Side-chain changes in a minibinder against dephospho-CoA kinase

The starting design is a 94-residue helical minibinder that rests its third and fourth helices against a largely helical surface of dephospho-CoA kinase from Lactobacillales.

Target sequence: MPKSREGIAIAHVLGLTGGIASGKSTVSRYFKESGFPVIDADVIARKVMEPGEPAYLKVIEHFGQEILNKDRSINRKKLGNIVFNDSEKLRQLNALVQKEIFTEIMKKKRELSQNEHKLIVLDIPLLYEAGYDKAVDEVMVVYVDYSTQLSRLKKRDQLAEGAAVKRIEAQEPLKSKKDKADVVIDNSGSREQTKRQIDDWLTENDYSSPL

Starting binder sequence: MRRFIERLEAVLERIDELSAEEYEREAEAFREELAPEAEGEERRLILDVAKEARNHAAFLRERGEMIEEDARQYERNFRRAMERLLRRAREAAR

Folding the sequences together gives this model.
Amino acid sequence: MPKSREGIAIAHVLGLTGGIASGKSTVSRYFKESGFPVIDADVIARKVMEPGEPAYLKVIEHFGQEILNKDRSINRKKLGNIVFNDSEKLRQLNALVQKEIFTEIMKKKRELSQNEHKLIVLDIPLLYEAGYDKAVDEVMVVYVDYSTQLSRLKKRDQLAEGAAVKRIEAQEPLKSKKDKADVVIDNSGSREQTKRQIDDWLTENDYSSPL
Amino acid sequence: MRRFIERLEAVLERIDELSAEEYEREAEAFREELAPEAEGEERRLILDVAKEARNHAAFLRERGEMIEEDARQYERNFRRAMERLLRRAREAAR
């Protein structure tokens, strides 16, 4: 592993991803419960949109204060209506927000690396789609086969099959993510089978649980 | 597959020399010129390369705002991703 400038060992950064209804949250929760630091991209996406944060400020500057609730939070419905039928405004919004999310994720990664962690988990649902595979040392994909993915999505969201298929196809195929990943966790079985795969990986790489 | 492999090899030879605009042109060439003439796994690989090139063009436009260590990690991982795609293309051609 490359050393830091001061000779301090650099933390291994694991990118955790999956597909819609693959159960990535089960794996993410297990890492958290085992005591490993987890950077949750969805939490960060909400954080950067809080009043006073850089994304919040840039979005208001671009779209105006009329998109705010009384408590100064961004009204997602109002903002959604503005960009609903305007692909250029939607693109502009996404570019502003994604840049700030990336900046905050990289800041958190650096901060955690300075705190002597051996392993840091970046929990990023759309890791490959957003190019975050370039910012991590390894990618772990939580995988289920297509039929399991479809069945779980239909049940979870109470969707007709056609609607569920459309949502799955809106993302990069989970099999393609599996083929690119460094580590695959099969989440088609029991929760205990999933946890065992994670434990085996941790042992093979000498990442003992802090707890 | 030969035309795809040869173009991908050319990009890899100049991987650190191409500008953001050049990567955008390569992404468009892969997606608009090569992918329509391919099917199955070859088409999927071509589209994956096009995506990598487009994403790298975007990275290059923002590189100056990153700390050097992060930028170098991104560049190493981009090279690995492109090399993996070339290996898969060569395997598919056999």
């Amino acid at each position: 592993m490359p050393k830091s400038r001061e000779g301090i060992a650099i933390a291994h950064v694991l990118g955790l991803t999956g597909g819609i209804a693959s159960g990535k949250s089960t794996v993410s929760r297990y890492f958290k419960e085992s005591g490993f630091p987890v950077i949750d991209a969805d939490v960060i996406a909400r954080k950067v949109m809080e009043p006073g944060e850089p994304a919040y400020l840039k979005v208001i500057e671009h779209f105006g204060q009329e998109i705010l609730n009384k408590d100064r939070s961004i009204n997602r419905k109002k903002l959604g209506n503005i960009v609903f039928n305007d692909s250029e405004k939607l693109r502009q919004l996404n570019a502003l927000v994604q840049k700030e999310i990336f900046t905050e994720i990289m800041k958190k990664k650096r901060e955690l690396s300075q705190n002597e962690h051996k392993l840091i988990v970046l929990d990023i649902p759309l890791l490959y789609e957003a190019g975050y595979d370039k910012a991590v040392d390894e990618v772990m994909v939580v995988y289920v086969d297509y039929s399991t993915q479809l069945s779980r999505l239909k049940k979870r969201d109470q969707l007709a099959e056609g609607a569920a298929v459309k949502r799955i196809e809106a993302q990069e195929p989970l099999k393609s993510k599996k083929d690119k990943a460094d580590v695959v966790i099969d989440n088609s079985g029991s929760r205990e089978q999933t946890k065992r795969q994670i434990d085996d990986w941790l042992t093979e790489n000498d990442y003992s649980s802090p707890l | 597959m030969r035309r795809f492999i040869e173009r991908l090899e050319a990009v890899l030879e100049r991987i650190d020399e191409l500008s953001a605009e050049e990567y955008e042109r390569e992404a468009e060439a892969f997606r608009e010129e090569l992918a329509p003439e391919a099917e199955g796994e070859e088409r999927r690989l071509i589209l994956d390369v096009a995506k990598e090139a487009r994403n790298h063009a975007a990275f290059l436009r923002e590189r100056g705002e990153m700390i050097e260590e992060d930028a170098r990690q991104y560049e190493r991982n981009f090279r690995r991703a492109m090399e993996r795609l070339l290996r898969r293309a060569r395997e598919a051609a056999r």

On binder helix 4, D70 forms salt bridges with target K109 and R110, and Q73 hydrogen-bonds to target K109 and D137. Binder Y74 and N77 lie against target K134, and N77 also hydrogen-bonds to the target backbone at K134 and V136. Binder I67, in the preceding loop, leans on target R110, while E52 on helix 3 pairs with target K134 close to the acidic D133.

All structures and outcomes here come from computation, with nothing measured experimentally. Each mutant is made from the baseline, the best design so far, and compared with it.

The first mutant changes E to Y at position 62 and E to Q at position 65, and it ranks far lower. Both helix 3 glutamates only graze target K99, yet the mutant cannot be placed reliably on the target. Losing two negative charges near a lysine may matter, but such slight contacts do not explain so large a drop.

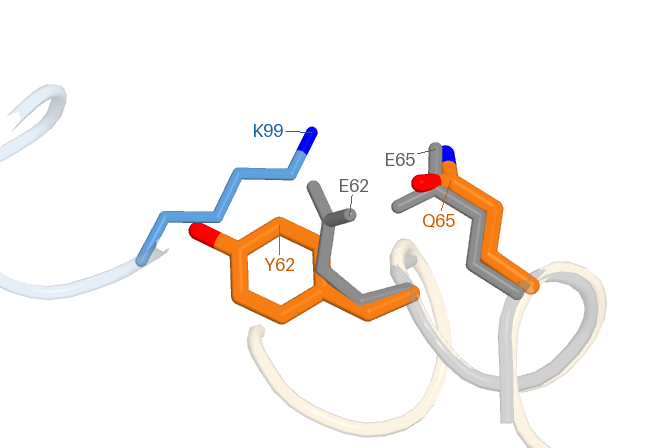
E to Y at position 62 and E to Q at position 65 are overlaid on the earlier pose near target K99, with old side chains gray, new ones orange and target residues blue. The close-ups each come from a single predicted structure, whose polar contacts are dashed; only those that persist from model to model count as bonds in the text.

Changing K to L at position 51 together with N to W at position 77 has a negative predicted effect. In the baseline, binder K51 only skims target Y128, E129 and E172, whereas N77 bonds to the target backbone. No dependable pose emerges for the mutant. The missing amide is a plausible cause, though the two changes are not separated here.

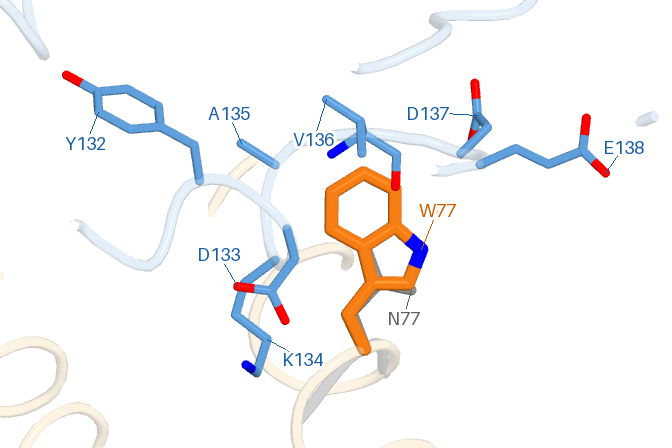
N to W at position 77 is overlaid on the earlier pose beside target residues Y132 through E138.

N to Q at position 55 is computed to be favorable. The asparagine, on helix 3, has no consistent partner, but glutamine hydrogen-bonds to target K134 and the backbone of Y128. One extra methylene apparently brings the same amide within reach. Q55 is carried forward in the new baseline.

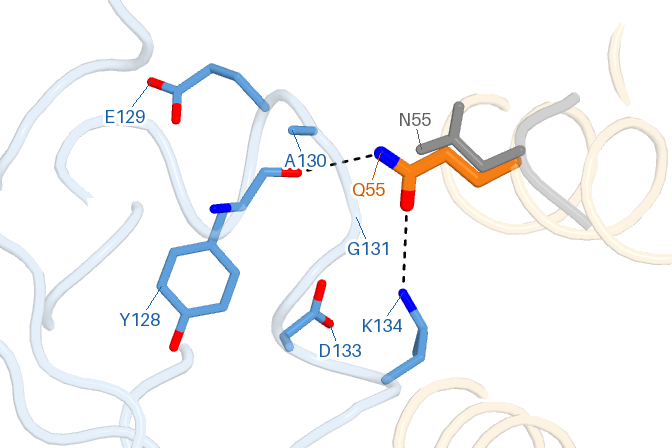
N to Q at position 55 is shown with target Y128, E129, G131 and K134.

With Q to D at position 55, the design ranks lower. Both glutamine hydrogen bonds disappear, and aspartate finds no lasting contact in their place. It is as short as the original asparagine, which supports the idea that this position needs reach.

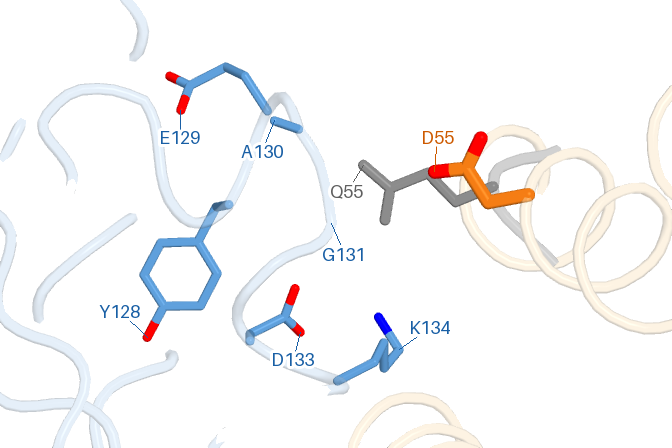
Q to D at position 55 is shown with target Y128, E129, D133 and K134.

I to V at position 46 leaves the ranking about the same. Neither side chain engages the target from this part of helix 3. Binder M66 loses its contact with target F102 at no evident cost, and the baseline keeps I46.

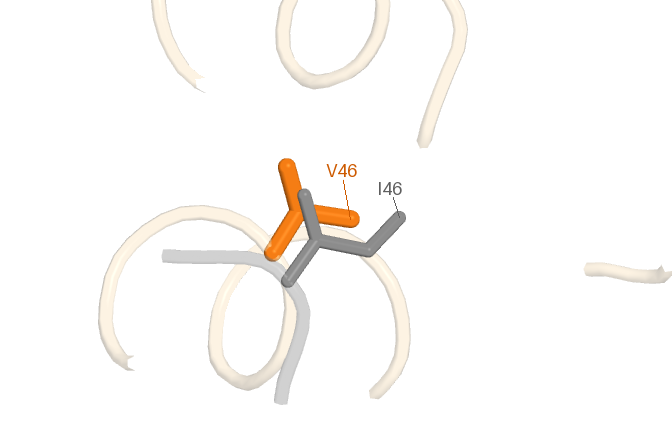
I to V at position 46 is shown with no target residue near enough to draw.

The pairing of E to Y at position 62 with N to L at position 77 is computed to be strongly unfavorable. Binder E62 has a salt bridge to target K99 in this baseline, and tyrosine merely rests against that lysine. Leucine still touches target K134, but its side chain cannot make the hydrogen bonds of N77. Binder Q55 also loses its bond to target Y128, and D70 its bridge to target K109. Either change could be responsible, since each removes a polar interaction.

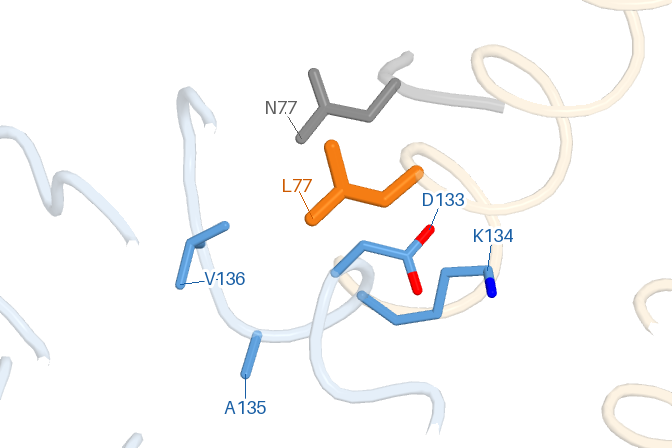
N to L at position 77 is shown with target D133, K134, A135 and V136.

R to E at position 44 is predicted to be essentially neutral. The arginine on helix 3 just brushes target S176, and glutamate makes no persistent contact. The site seems too peripheral for a charge reversal to matter, and R44 stays.

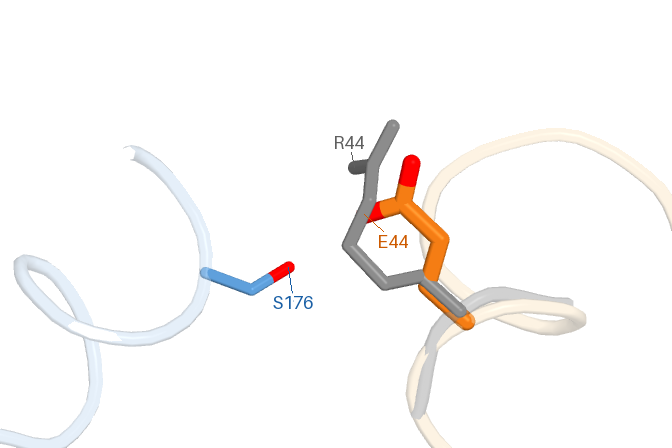
R to E at position 44 is shown near target S176.

For E to K at position 52, the predicted effect is strongly negative. The glutamate forms a salt bridge with target K134, whereas the lysine mutant has no trustworthy placement. Turning an attraction to K134 into a repulsion is the likely reason.

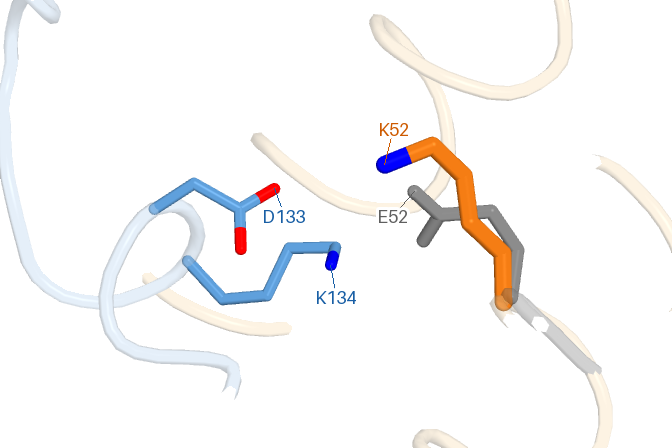
E to K at position 52 is overlaid on the earlier pose beside target D133 and K134.

Made alone, N to W at position 77 ranks far lower. Tryptophan spreads over target F102, M106 and K134 through D137, and hydrogen-bonds to D137, but the asparagine's bonds to the backbone of K134 and V136 are gone. The binder shifts, breaking the bond from Q55 to target Y128 and parting I67 from target R110. The added packing apparently cannot repay that disruption.

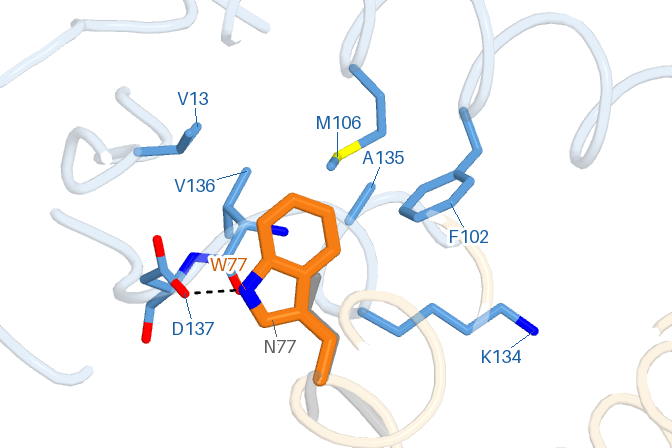
N to W at position 77 is shown with the old binder overlaid on the new pose, near target F102, M106, K134, V136 and D137.

E to D at position 52 has a positive predicted effect. Like glutamate, aspartate pairs with target K134 and sits near D133. Binder K51 loses a salt bridge to target E172, and Q55 its hydrogen bond to target K134, so the contacts do not explain the gain. A shorter, less flexible acid may simply fit better. D52 joins Q55 in the baseline.

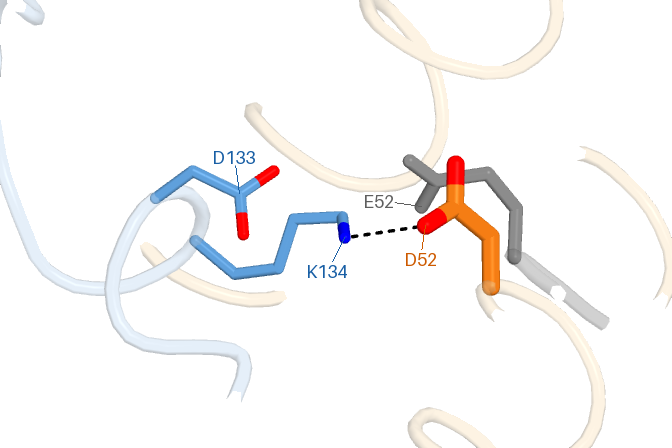
E to D at position 52 is shown with target D133 and K134.

Combining Q to M at position 73 with N to Y at position 77 is computed to be unfavorable. Methionine trades the glutamine's hydrogen bonds to target K109 and D137 for packing against F102 and M106. Tyrosine takes over those polar partners but gives up the asparagine's backbone bonds. The binder moves, and Q55 lets go of the target backbone at Y128 and E129. This resembles the other replacements of N77, although the methionine may contribute.

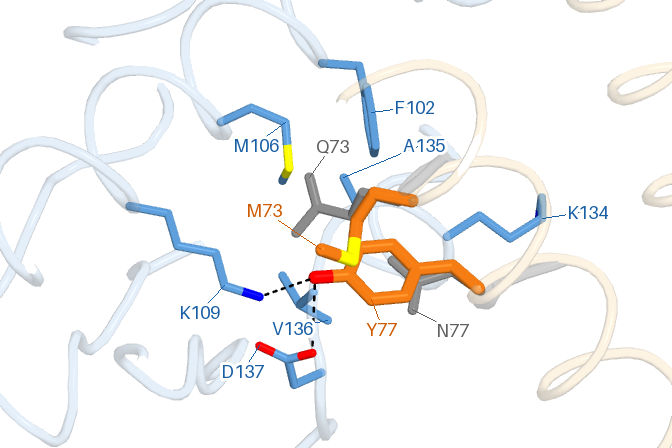
Q to M at position 73 and N to Y at position 77 are shown with the old binder overlaid on the new pose, near target F102, M106, K109, K134 and D137.

After I to V at position 67, the design ranks about level with the baseline. Both side chains lie against target R110, suggesting that the smaller one is enough for this loop contact. The change is not carried forward.

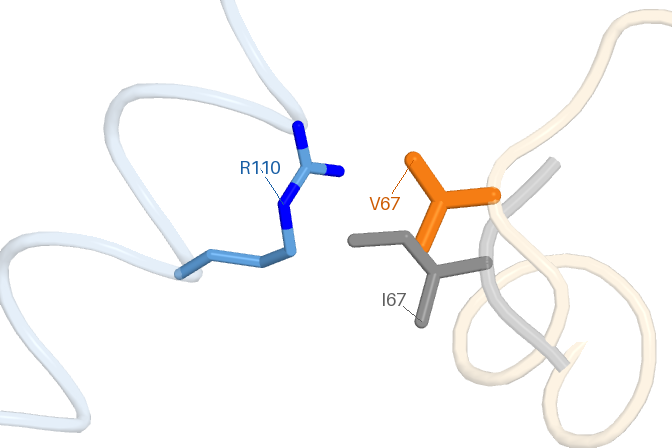
I to V at position 67 is shown against target R110.

The mutant with E to N at position 62 and Y to W at position 74 ranks higher. Asparagine gives up the salt bridge to target K99 and hardly reaches it. Tryptophan keeps the tyrosine's contact with target K134 and extends to F102 and G131, while binder Q55 regains its hydrogen bond to K134. The broader ring is a plausible source of the gain, but neither change is tested alone. Both enter the baseline.

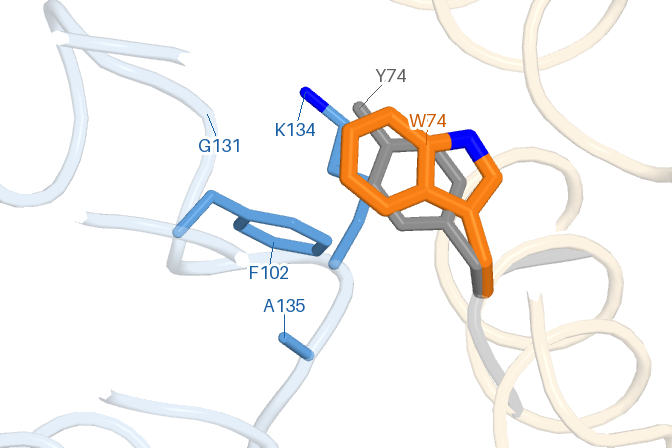
Y to W at position 74 is shown with target F102, G131, K134 and A135.

D to K at position 52 is computed to be highly unfavorable. Lysine forms a salt bridge with target D133, but it forfeits the aspartate's bridge to K134 and puts positive charge near target K134 and K180. Those lysines appear to outweigh the neighboring acid, consistent with the earlier lysine at this position.

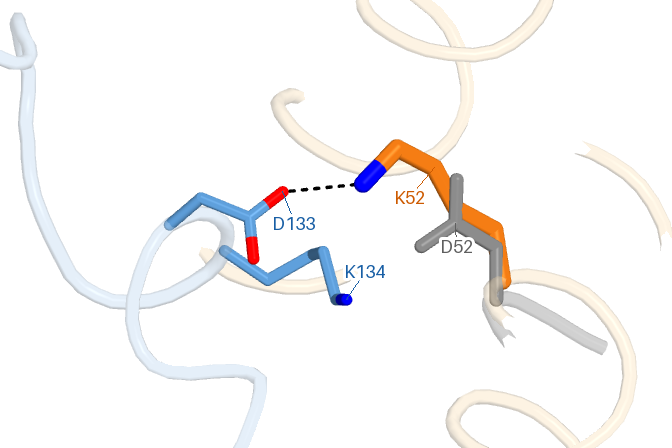
D to K at position 52 is shown with target D133 and K134.

E to D at position 65 makes no appreciable predicted difference. Either acid forms a salt bridge with target K99, perhaps because the flexible lysine accommodates both lengths. The baseline retains E65.

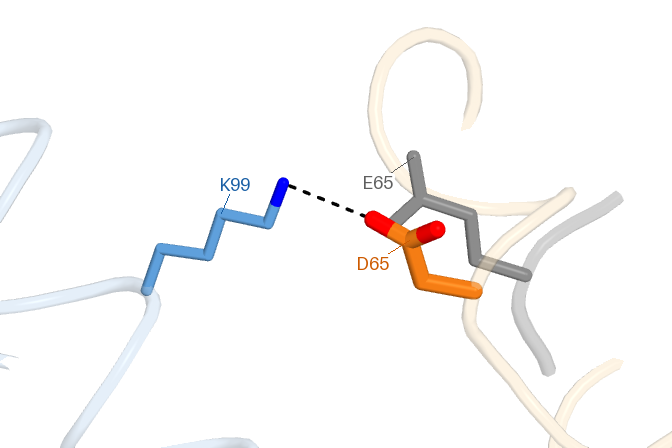
E to D at position 65 is shown with target K99.

The best design overall ranks far higher than the start and has a confidently predicted interface. It carries E to D at position 52, N to Q at position 55, E to N at position 62 and Y to W at position 74.

Final binder sequence: MRRFIERLEAVLERIDELSAEEYEREAEAFREELAPEAEGEERRLILDVAKDARQHAAFLRNRGEMIEEDARQWERNFRRAMERLLRRAREAAR

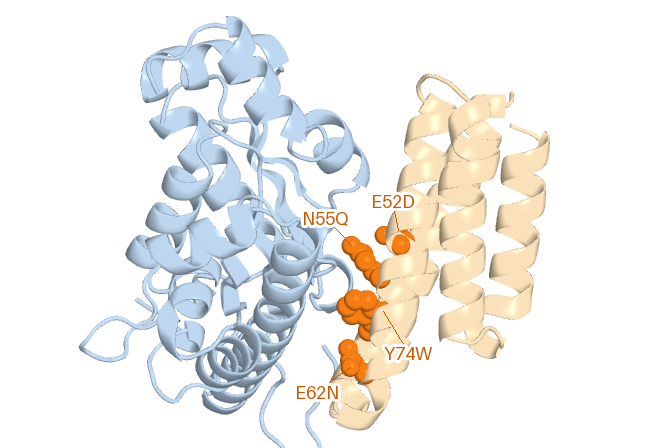
The whole final complex is shown with the target pale blue, the binder pale orange and the side chains that differ from the start as orange spheres.

The predictions favor a binder that surrounds target K134 and hydrogen-bonds to the exposed backbone nearby. That means an acid at position 52, preferably aspartate, a glutamine at 55 to reach the target backbone at Y128 and E129, and a compact asparagine at 77 for the backbone of K134 and V136. Tryptophan at 74, spanning target F102, G131 and K134, is favored in combination with asparagine at 62. Binder D70 and Q73 supply polar contacts to target K109, R110 and D137, though neither is varied alone.

There is room for either acid at position 65, for isoleucine or valine at 46 and 67, and for a charge reversal at 44. The predictions argue against lysine at 52, short side chains at 55, and leucine or aromatic rings at 77, even when the rings add packing. Tyrosine at 62 also deserves caution, since both mutants carrying it rank far lower, although each includes a second change.